Antibody variants against RaiA

A loop phenylalanine, flanked by acidic residues, marks this site on the ribosome-associated translation inhibitor RaiA. The binder is an antibody Fv, with its heavy chain (HC) and light chain (LC) each numbered sequentially. Nothing here is measured in the laboratory: structures and binding effects alike are computed predictions.

Target: MKIKISTRDFELPDYLEEHIENMFSKFDKFKISFTSIDVFMKFEEDHKFMVEIATKSNLGQTDSNGESKELMEGVNEAFSRLERLLIKKKEKPLAHRAEHAKAQKEHLVDEDNDSPLID

Starting design: VH: EVQLVQSGAEVKKPGASVKVSCKASGYTVALHATHWVRQAPGQGLEWIGGIHPGFREIYYRRKFQGRVTMTADTSTSTVYMELSSLRSEDTAVYYCARFLQLETEIVTALAYWGQGTLVTVSS VL: DVQVTQSPSSLSASVGDRVTITCRSSQSVLTFLGRDYLSWYLHKPGKAPQLLIYDASNRASGVPDRFSGSGSGTDFTLTISSLQPEDFATYYCLQTRYKPHTFGQGTKVEIK

Co-folded model of the target and the binder:
């Protein structure tokens, strides 16, 4: 897994590279195949850190962000949002299949009922 | 433009201390690590340690632990390295340095260097 | 500590020669980012060191294209394709993946 880390207007503290590696290692057990991972961090003039994460995987493009006066909090926020989005995308096909099967069982009489594609 | 300007040469006796300053301009010193490197006569380059003031990160190479102190005064954009209990083998040129800055890329290579400060320890 | 060993310790060469210097790290400096935290420096007496190569193979700004770096993991090479008079100096590699950061012992390139 190849992660690109970019910063603007500050030098990254030592602990953060390993922290980012550890956060992404959690996805090994969910079988998410990333083709790219980009983590961008900048220090803004209002004394906040902005963190953006952009990924491409077998689940498509998934992006998140976070911000805080404390860099670690901004990073953790961006990752937590990313994690929720990726898990939702991984579960969507299973939920879609279950609702499709249920809808077929409930189409007993009406001609205008289509099986919905549900997110 | 990034510049690092160091304090002048010093002559010290064994057992004394020396404090070398490194004044930075062209960037915010609190947002970058400052590294210290020395070269004794006839020897290679030796990394001593570094300080990242904004994250309160300091690392000293083990052989200097207990004798070296690195501090920063962000209001004057100045980083200091103090070496105590000086020995004749501490005679060296001391450099402050900073990692390369590219537009959006992290680079861990020392691109910006002070001019060096000769510290001579003799009895 | 990560040991970084350069070879040779010194060499004699003529202007126009191809010069090869190697650097071996006792532990891999390749990170999970897919980058090797290995840089090369030129050092002349009375001057600060000058960065030549970062991330094993990228030339720093203003460095002539006769300087090239290669290698990954533990084994790295600096090549000067055609030695010029200003290239007689001592060369160092530096690993920055682990603390303490460690320089190689240096390679002195002298005029033959």
């Amino acid at each position: 897994m190849k992660i690109k880390i970019s910063t603007r207007d500050f030098e990254l503290p030592d602990y953060l590279e390993e922290h980012i590696e550890n956060m992404f290692s959690k996805f090994d057990k969910f079988k998410i195949s990333f083709t790219s991972i980009d983590v961008f961090m900048k220090f803004e003039e209002d004394h906040k850190f902005m963190v953006e994460i952009a990924t491409k995987s077998n689940l498509g493009q998934t992006d998140s962000n976070g911000e805080s006066k404390e860099l670690m909090e901004g990073v953790n926020e961006a990752f937590s949002r990313l994690e929720r989005l990726l898990i939702k995308k991984k579960e969507k096909p299973l939920a879609h299949r279950a609702e499709h099967a249920k809808a077929q069982k409930e189409h007993l009489v009406d001609e205008d009922n289509d099986s919905p594609l549900i997110d | 433009e990034v510049q690092l300007v160091q304090s002048g040469a010093e002559v010290k006796k064994p057992g004394a201390s020396v404090k070398v300053s490194c004044k930075a301009s062209g960037y915010t010193v609190a947002l970058h690590a400052t590294h210290w490197v020395r070269q004794a006569p006839g020897q290679g380059l030796e990394w001593i340690g570094g300080i990242h003031p904004g994250f309160r990160e300091i690392y000293y190479r083990r052989k200097f632990q207990g004798r070296v102190t690195m501090t920063a005064d962000t209001s004057t954009s100045t980083v200091y390295m103090e070496l105590s209990s000086l020995r004749s083998e501490d005679t060296a040129v001391y450099y402050c340095a900073r990692f390369l800055q590219l537009e959006t890329e992290i680079v861990t290579a020392l691109a910006y260097w002070g001019q060096g400060t000769l510290v001579t320890v003799s009895s | 500590d990560v040991q970084v060993t350069q070879s040779p310790s010194s060499l004699s060469a003529s202007v126009g020669d191809r010069v090869t210097i190697t650097c071996r790290s006792s532990q891999s400096v390749l990170t999970f980012l897919g980058r090797d935290y290995l840089s090369w420096y030129l050092h002349k007496p009375g001057k600060a060191p000058q960065l030549l190569i970062y991330d094993a193979s990228n030339r720093a700004s203003g460095v002539p294209d006769r300087f090239s770096g290669s290698g990954s993991g533990t084994d790295f090479t600096l090549t000067i394709s055609s030695l010029q008079p200003e290239d007689f100096a001592t060369y160092y590699c530096l690993q920055t993946r682990y603390k303490p950061h460690t320089f190689g012992q240096g390679t002195k390139v002298e005029i033959k």

Each variant is built on and compared with the baseline, the best design so far. Antibody residues are marked HC or LC, and unmarked residues belong to RaiA.

What does HC E57Y do? It is predicted to diminish binding sharply. HC Glu57 lies against Pro13, Asp14 and Tyr15 and hydrogen-bonds to the Asp14 backbone, despite the like charges. Tyrosine removes that repulsion but may be too bulky; the model finds no reliable placement for the variant.

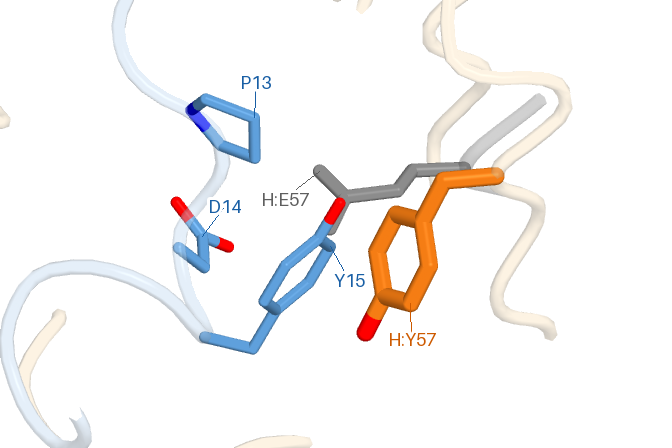
HC E57Y is shown near Pro13, Asp14 and Tyr15, with the old side chain gray, the new one orange and target residues blue. In every panel, a dashed line is a polar contact in that particular model; some don't hold up in repeat predictions, and the text doesn't count them.

How does LC F32W fare? By the model, it is far less likely to bind. LC Phe32 rests on Ile3, Glu17 and Glu21. The larger tryptophan may not fit there, although the predicted complex is too uncertain to show this.

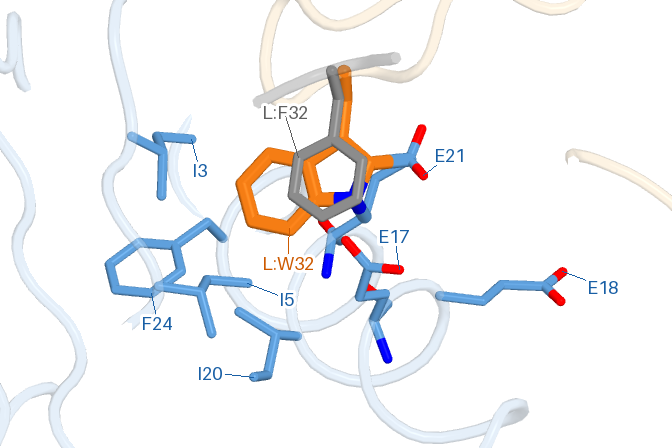
LC F32W appears with target residues including Ile3, Glu17 and Glu21.

What follows from HC L31F + I106L? Predicted binding is much weaker. HC Leu31 nestles against Phe10 and Phe43 while its backbone bonds to that of Glu11, whereas HC Ile106 only grazes Thr7. No dependable structure emerges. Crowding at the phenylalanines is plausible, but neither mutation is tested alone.

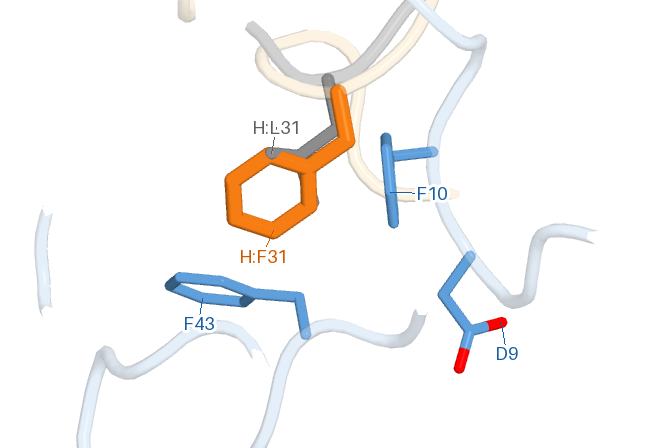
HC L31F is shown beside Asp9, Phe10 and Phe43.

What is the effect of HC H32Y? It is predicted to boost binding and joins the baseline. HC His32 touches Phe10, while tyrosine reaches Glu11 as well, and LC Leu33 gains contact with Glu17. The larger ring probably covers the target loop more fully.

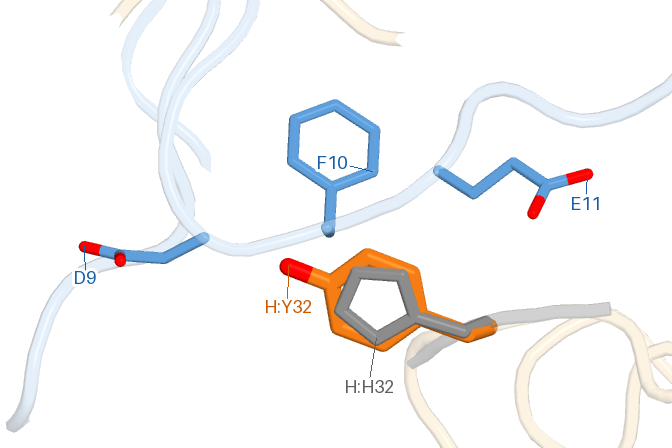
HC H32Y appears with Asp9, Phe10 and Glu11.

How does HC H52K compare? It is predicted to bind more weakly. HC His52 lies against Glu11 and hydrogen-bonds to its backbone. Lysine forms salt bridges with Glu11 and Asp14 and bonds to the Leu12 backbone, but LC Tyr37 loses its hydrogen bond to Glu17, and LC Leu33 and LC Lys99 lose packing. Those losses may outweigh the new charge pairs.

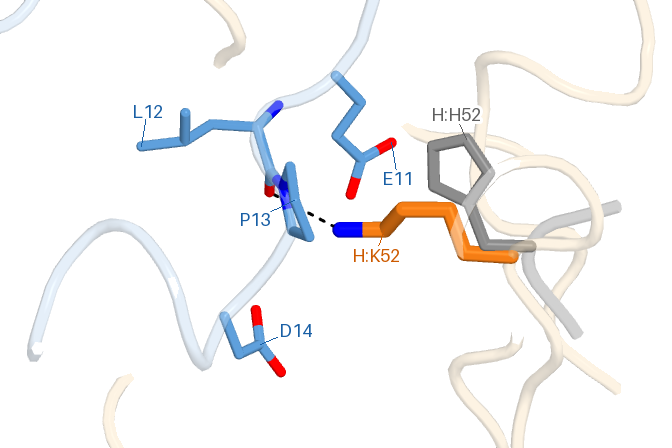
HC H52K is shown with Glu11, Leu12, Pro13 and Asp14.

What about HC L31K? The model makes it less likely to bind. Lysine keeps the contacts with Phe10 and Phe43 and the backbone bond to Glu11, though LC Leu33 leaves Glu17. A charged side chain presumably suits this aromatic patch less well than leucine does.

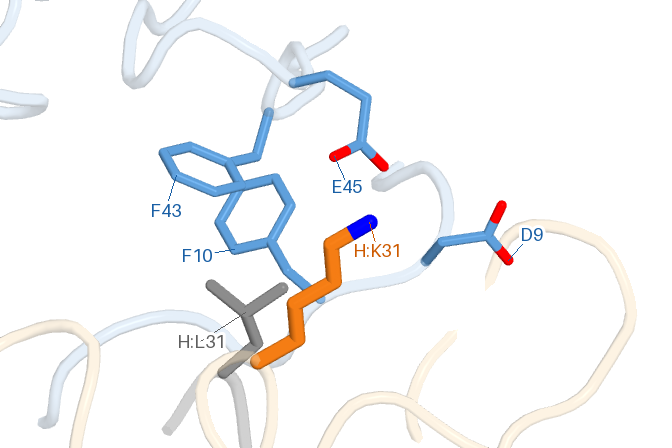
HC L31K appears among Asp9, Phe10, Phe43 and Glu45.

What happens with HC T108R? The variant is predicted to bind more tightly and becomes the baseline. HC Thr108 has no lasting target contact, but arginine forms salt bridges with Asp14 and Glu17. Its reach and positive charge appear to suit this acidic patch. HC His52 also gains contact with Pro13, and HC Phe55 with Tyr15 and Leu16.

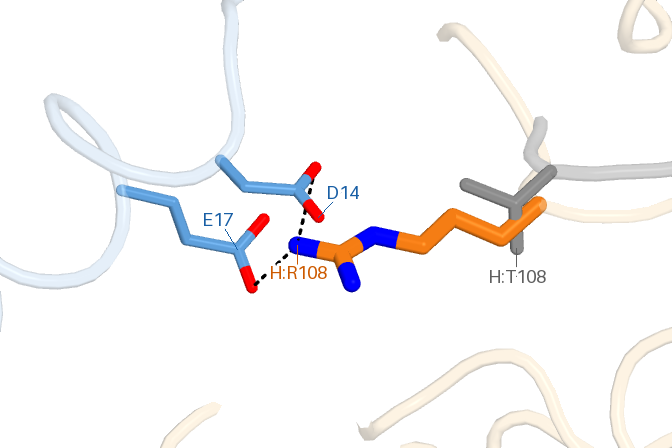
HC T108R is shown with Asp14 and Glu17.

Where does HC F55L lead? Predicted binding falls steeply. HC Phe55 sits in a hydrophobic cluster of Phe10, Pro13, Tyr15, Leu16, Phe49 and Leu71. Leucine is also nonpolar but probably cannot fill the space as a flat ring does, and the model settles on no convincing complex.

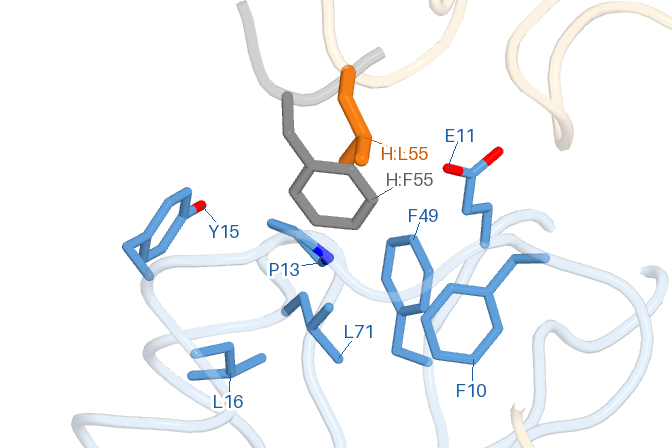
HC F55L appears with target residues including Phe10, Pro13, Phe49 and Leu71.

Does LC L33I make a difference? It is predicted to diminish binding. Both isomers touch Ile3 and Ile5, so the contacts do not explain the result.

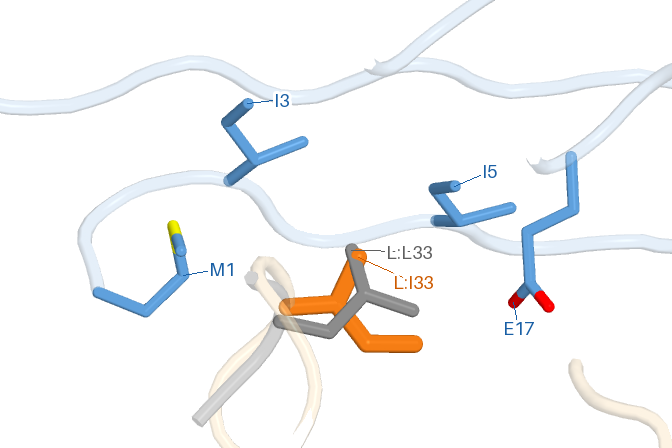
LC L33I is shown near Met1, Ile3, Ile5 and Glu17.

How does HC T104L + LC Y37F turn out? This variant is expected to bind more weakly. HC Leu104 keeps the threonine's backbone bond to Thr7 and adds contact with Arg8. LC Tyr37 touches and hydrogen-bonds to Glu17, but phenylalanine, lacking the hydroxyl, does neither. That loss is a likely cause, though the mutations are not separated.

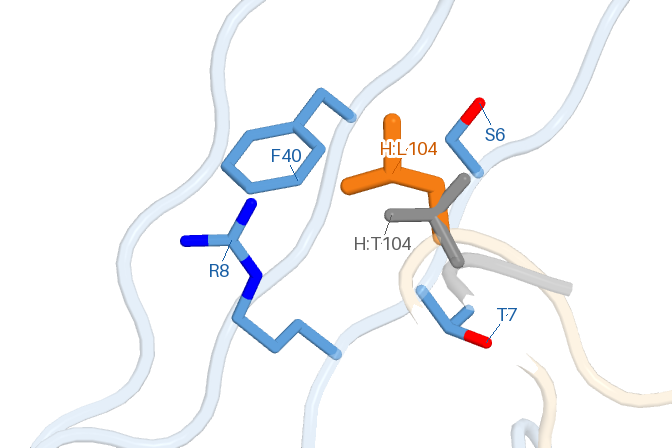
HC T104L appears with Ser6, Thr7, Arg8 and Phe40.

What comes of HC F55Y? By the model, binding becomes far less likely. Of the cluster around HC Phe55, tyrosine retains only Pro13 and Leu71, suggesting that its hydroxyl is poorly accommodated among nonpolar groups. Gains elsewhere, including a salt bridge from HC Glu103 to Arg8, do not compensate.

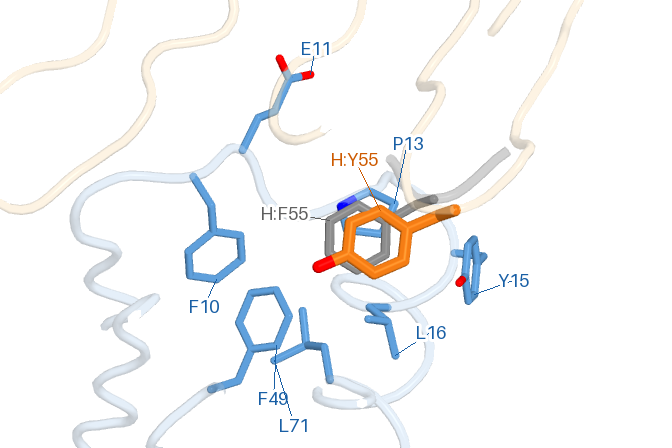
HC F55Y is shown with target residues including Phe10, Pro13, Leu16 and Leu71.

What does HC Y32V change? It weakens predicted binding. HC Tyr32 covers Phe10 and Glu11, whereas valine merely brushes Glu11. Taken with the histidine comparison, this suggests that a large ring is useful here.

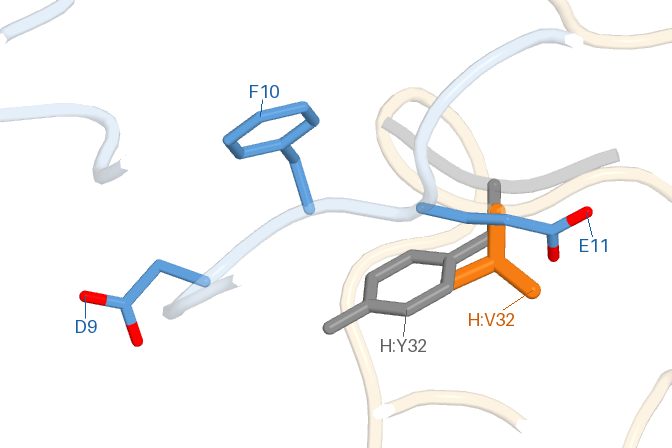
HC Y32V appears beside Asp9, Phe10 and Glu11.

How does HC E57N + LC R35K perform? It is more likely to bind, by the model, and both mutations enter the baseline. HC Asn57 keeps only the glutamate's packing against Tyr15, but no longer puts a negative charge beside Asp14. Neither residue at LC position 35 holds a target contact.

Other contacts shift too. HC Gln101 hydrogen-bonds to Thr7, HC Ile106 pairs backbones with Ile5, and HC Phe99 meets Glu11, while HC Thr104 loses its bond to Thr7 and HC Arg108 its bridge to Asp14. Relief of repulsion may contribute, but neither mutation can be credited alone.

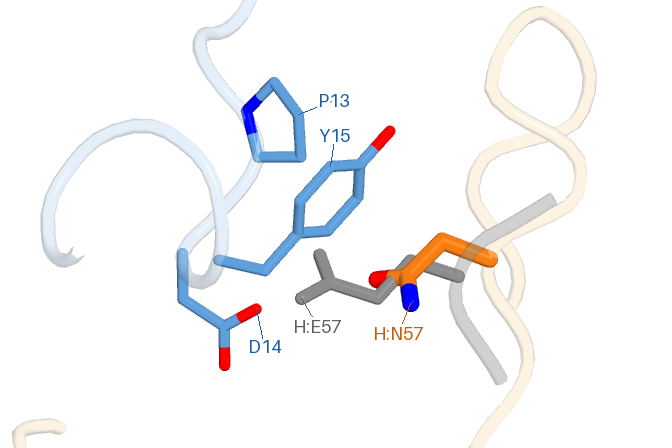
HC E57N is shown with Pro13, Asp14 and Tyr15.

What results from HC R108G? It is predicted to bind much more weakly. In this baseline, HC Arg108 forms a salt bridge with Glu17 and hydrogen-bonds to the Leu12 backbone. Glycine offers neither, which probably explains the drop, and new hydrogen bonds elsewhere to Asp14 and Thr7 do not offset it.

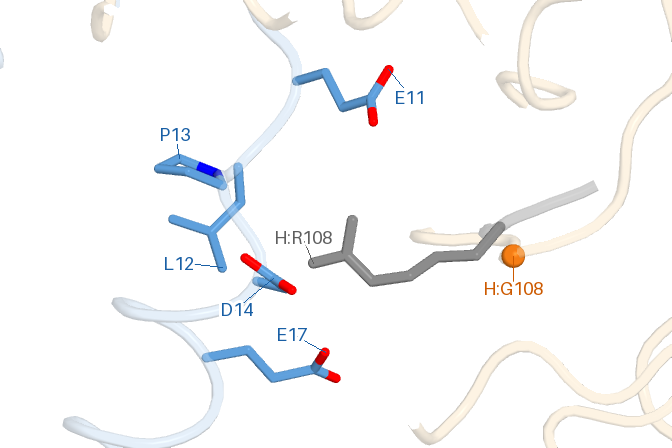
HC R108G appears with target residues including Leu12, Asp14 and Glu17.

And HC R108D? The model rates it far less likely to bind. Aspartate replaces the positive partner of Glu17 with a negative charge. Repulsion from the acidic patch is a reasonable inference, though there is no trustworthy structure to confirm it.

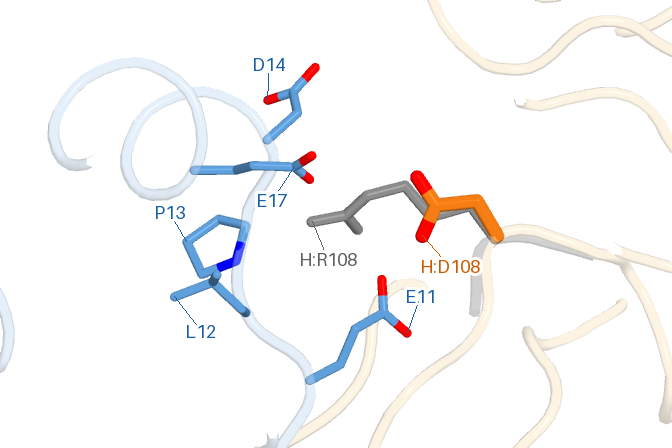
HC R108D is laid onto the earlier design's pose, near Leu12, Asp14 and Glu17.

What does HC R108K + LC Y37H do? The pair is predicted to diminish binding greatly. Lysine forms salt bridges with Asp14 and Glu17 but lacks arginine's bond to the Leu12 backbone. LC His37 loses the tyrosine's hold on Glu17, and LC Phe32 parts from Ile3 and Glu17. Either mutation may be responsible, but salt bridges alone seem insufficient.

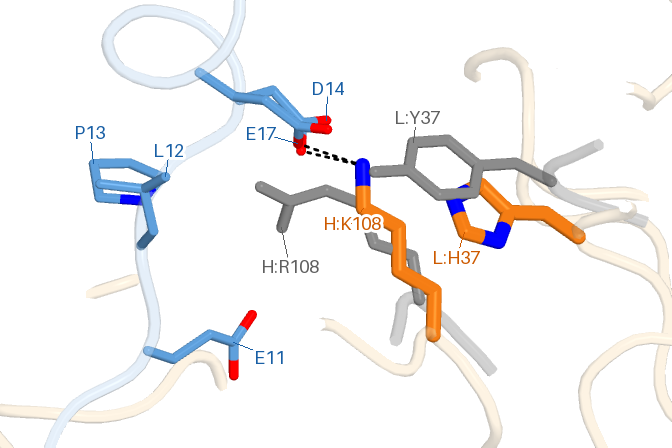
HC R108K + LC Y37H is shown with target residues including Leu12, Asp14 and Glu17.

The best design overall carries HC H32Y + HC E57N + HC T108R + LC R35K. It is predicted to bind far more tightly than the starting design, with a confidently modelled interface.

Final design: VH: EVQLVQSGAEVKKPGASVKVSCKASGYTVALYATHWVRQAPGQGLEWIGGIHPGFRNIYYRRKFQGRVTMTADTSTSTVYMELSSLRSEDTAVYYCARFLQLETEIVRALAYWGQGTLVTVSS VL: DVQVTQSPSSLSASVGDRVTITCRSSQSVLTFLGKDYLSWYLHKPGKAPQLLIYDASNRASGVPDRFSGSGSGTDFTLTISSLQPEDFATYYCLQTRYKPHTFGQGTKVEIK

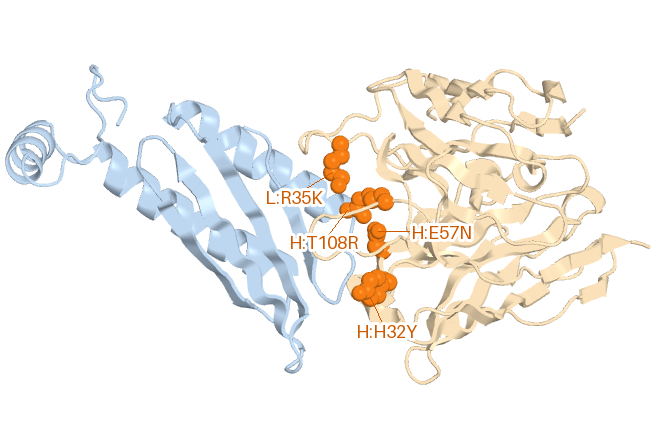
The whole final complex shows RaiA in pale blue and the antibody in pale orange, with side chains that differ from the start as orange spheres.

The predictions favor a binder that surrounds Phe10 with well-fitted nonpolar and aromatic side chains: phenylalanine at HC 55, leucine at HC 31 and tyrosine at HC 32. At Glu17 they favor arginine at HC 108, probably supported by tyrosine at LC 37, which is varied only in paired mutations. Histidine at HC 52 holds the Glu11 backbone, while phenylalanine at LC 32 and leucine at LC 33 cover the surface around Ile3. A small neutral residue at HC 57 may suit the neighborhood of Asp14, though that evidence also comes from a pair.

They disfavor lysine at HC 31 or HC 52, glycine or an acid at HC 108, tyrosine at HC 57 and tryptophan at LC 32. Even conservative swaps at HC 55 and LC 33 reduce predicted binding, so this site appears to demand the shape of a side chain as well as its chemical class.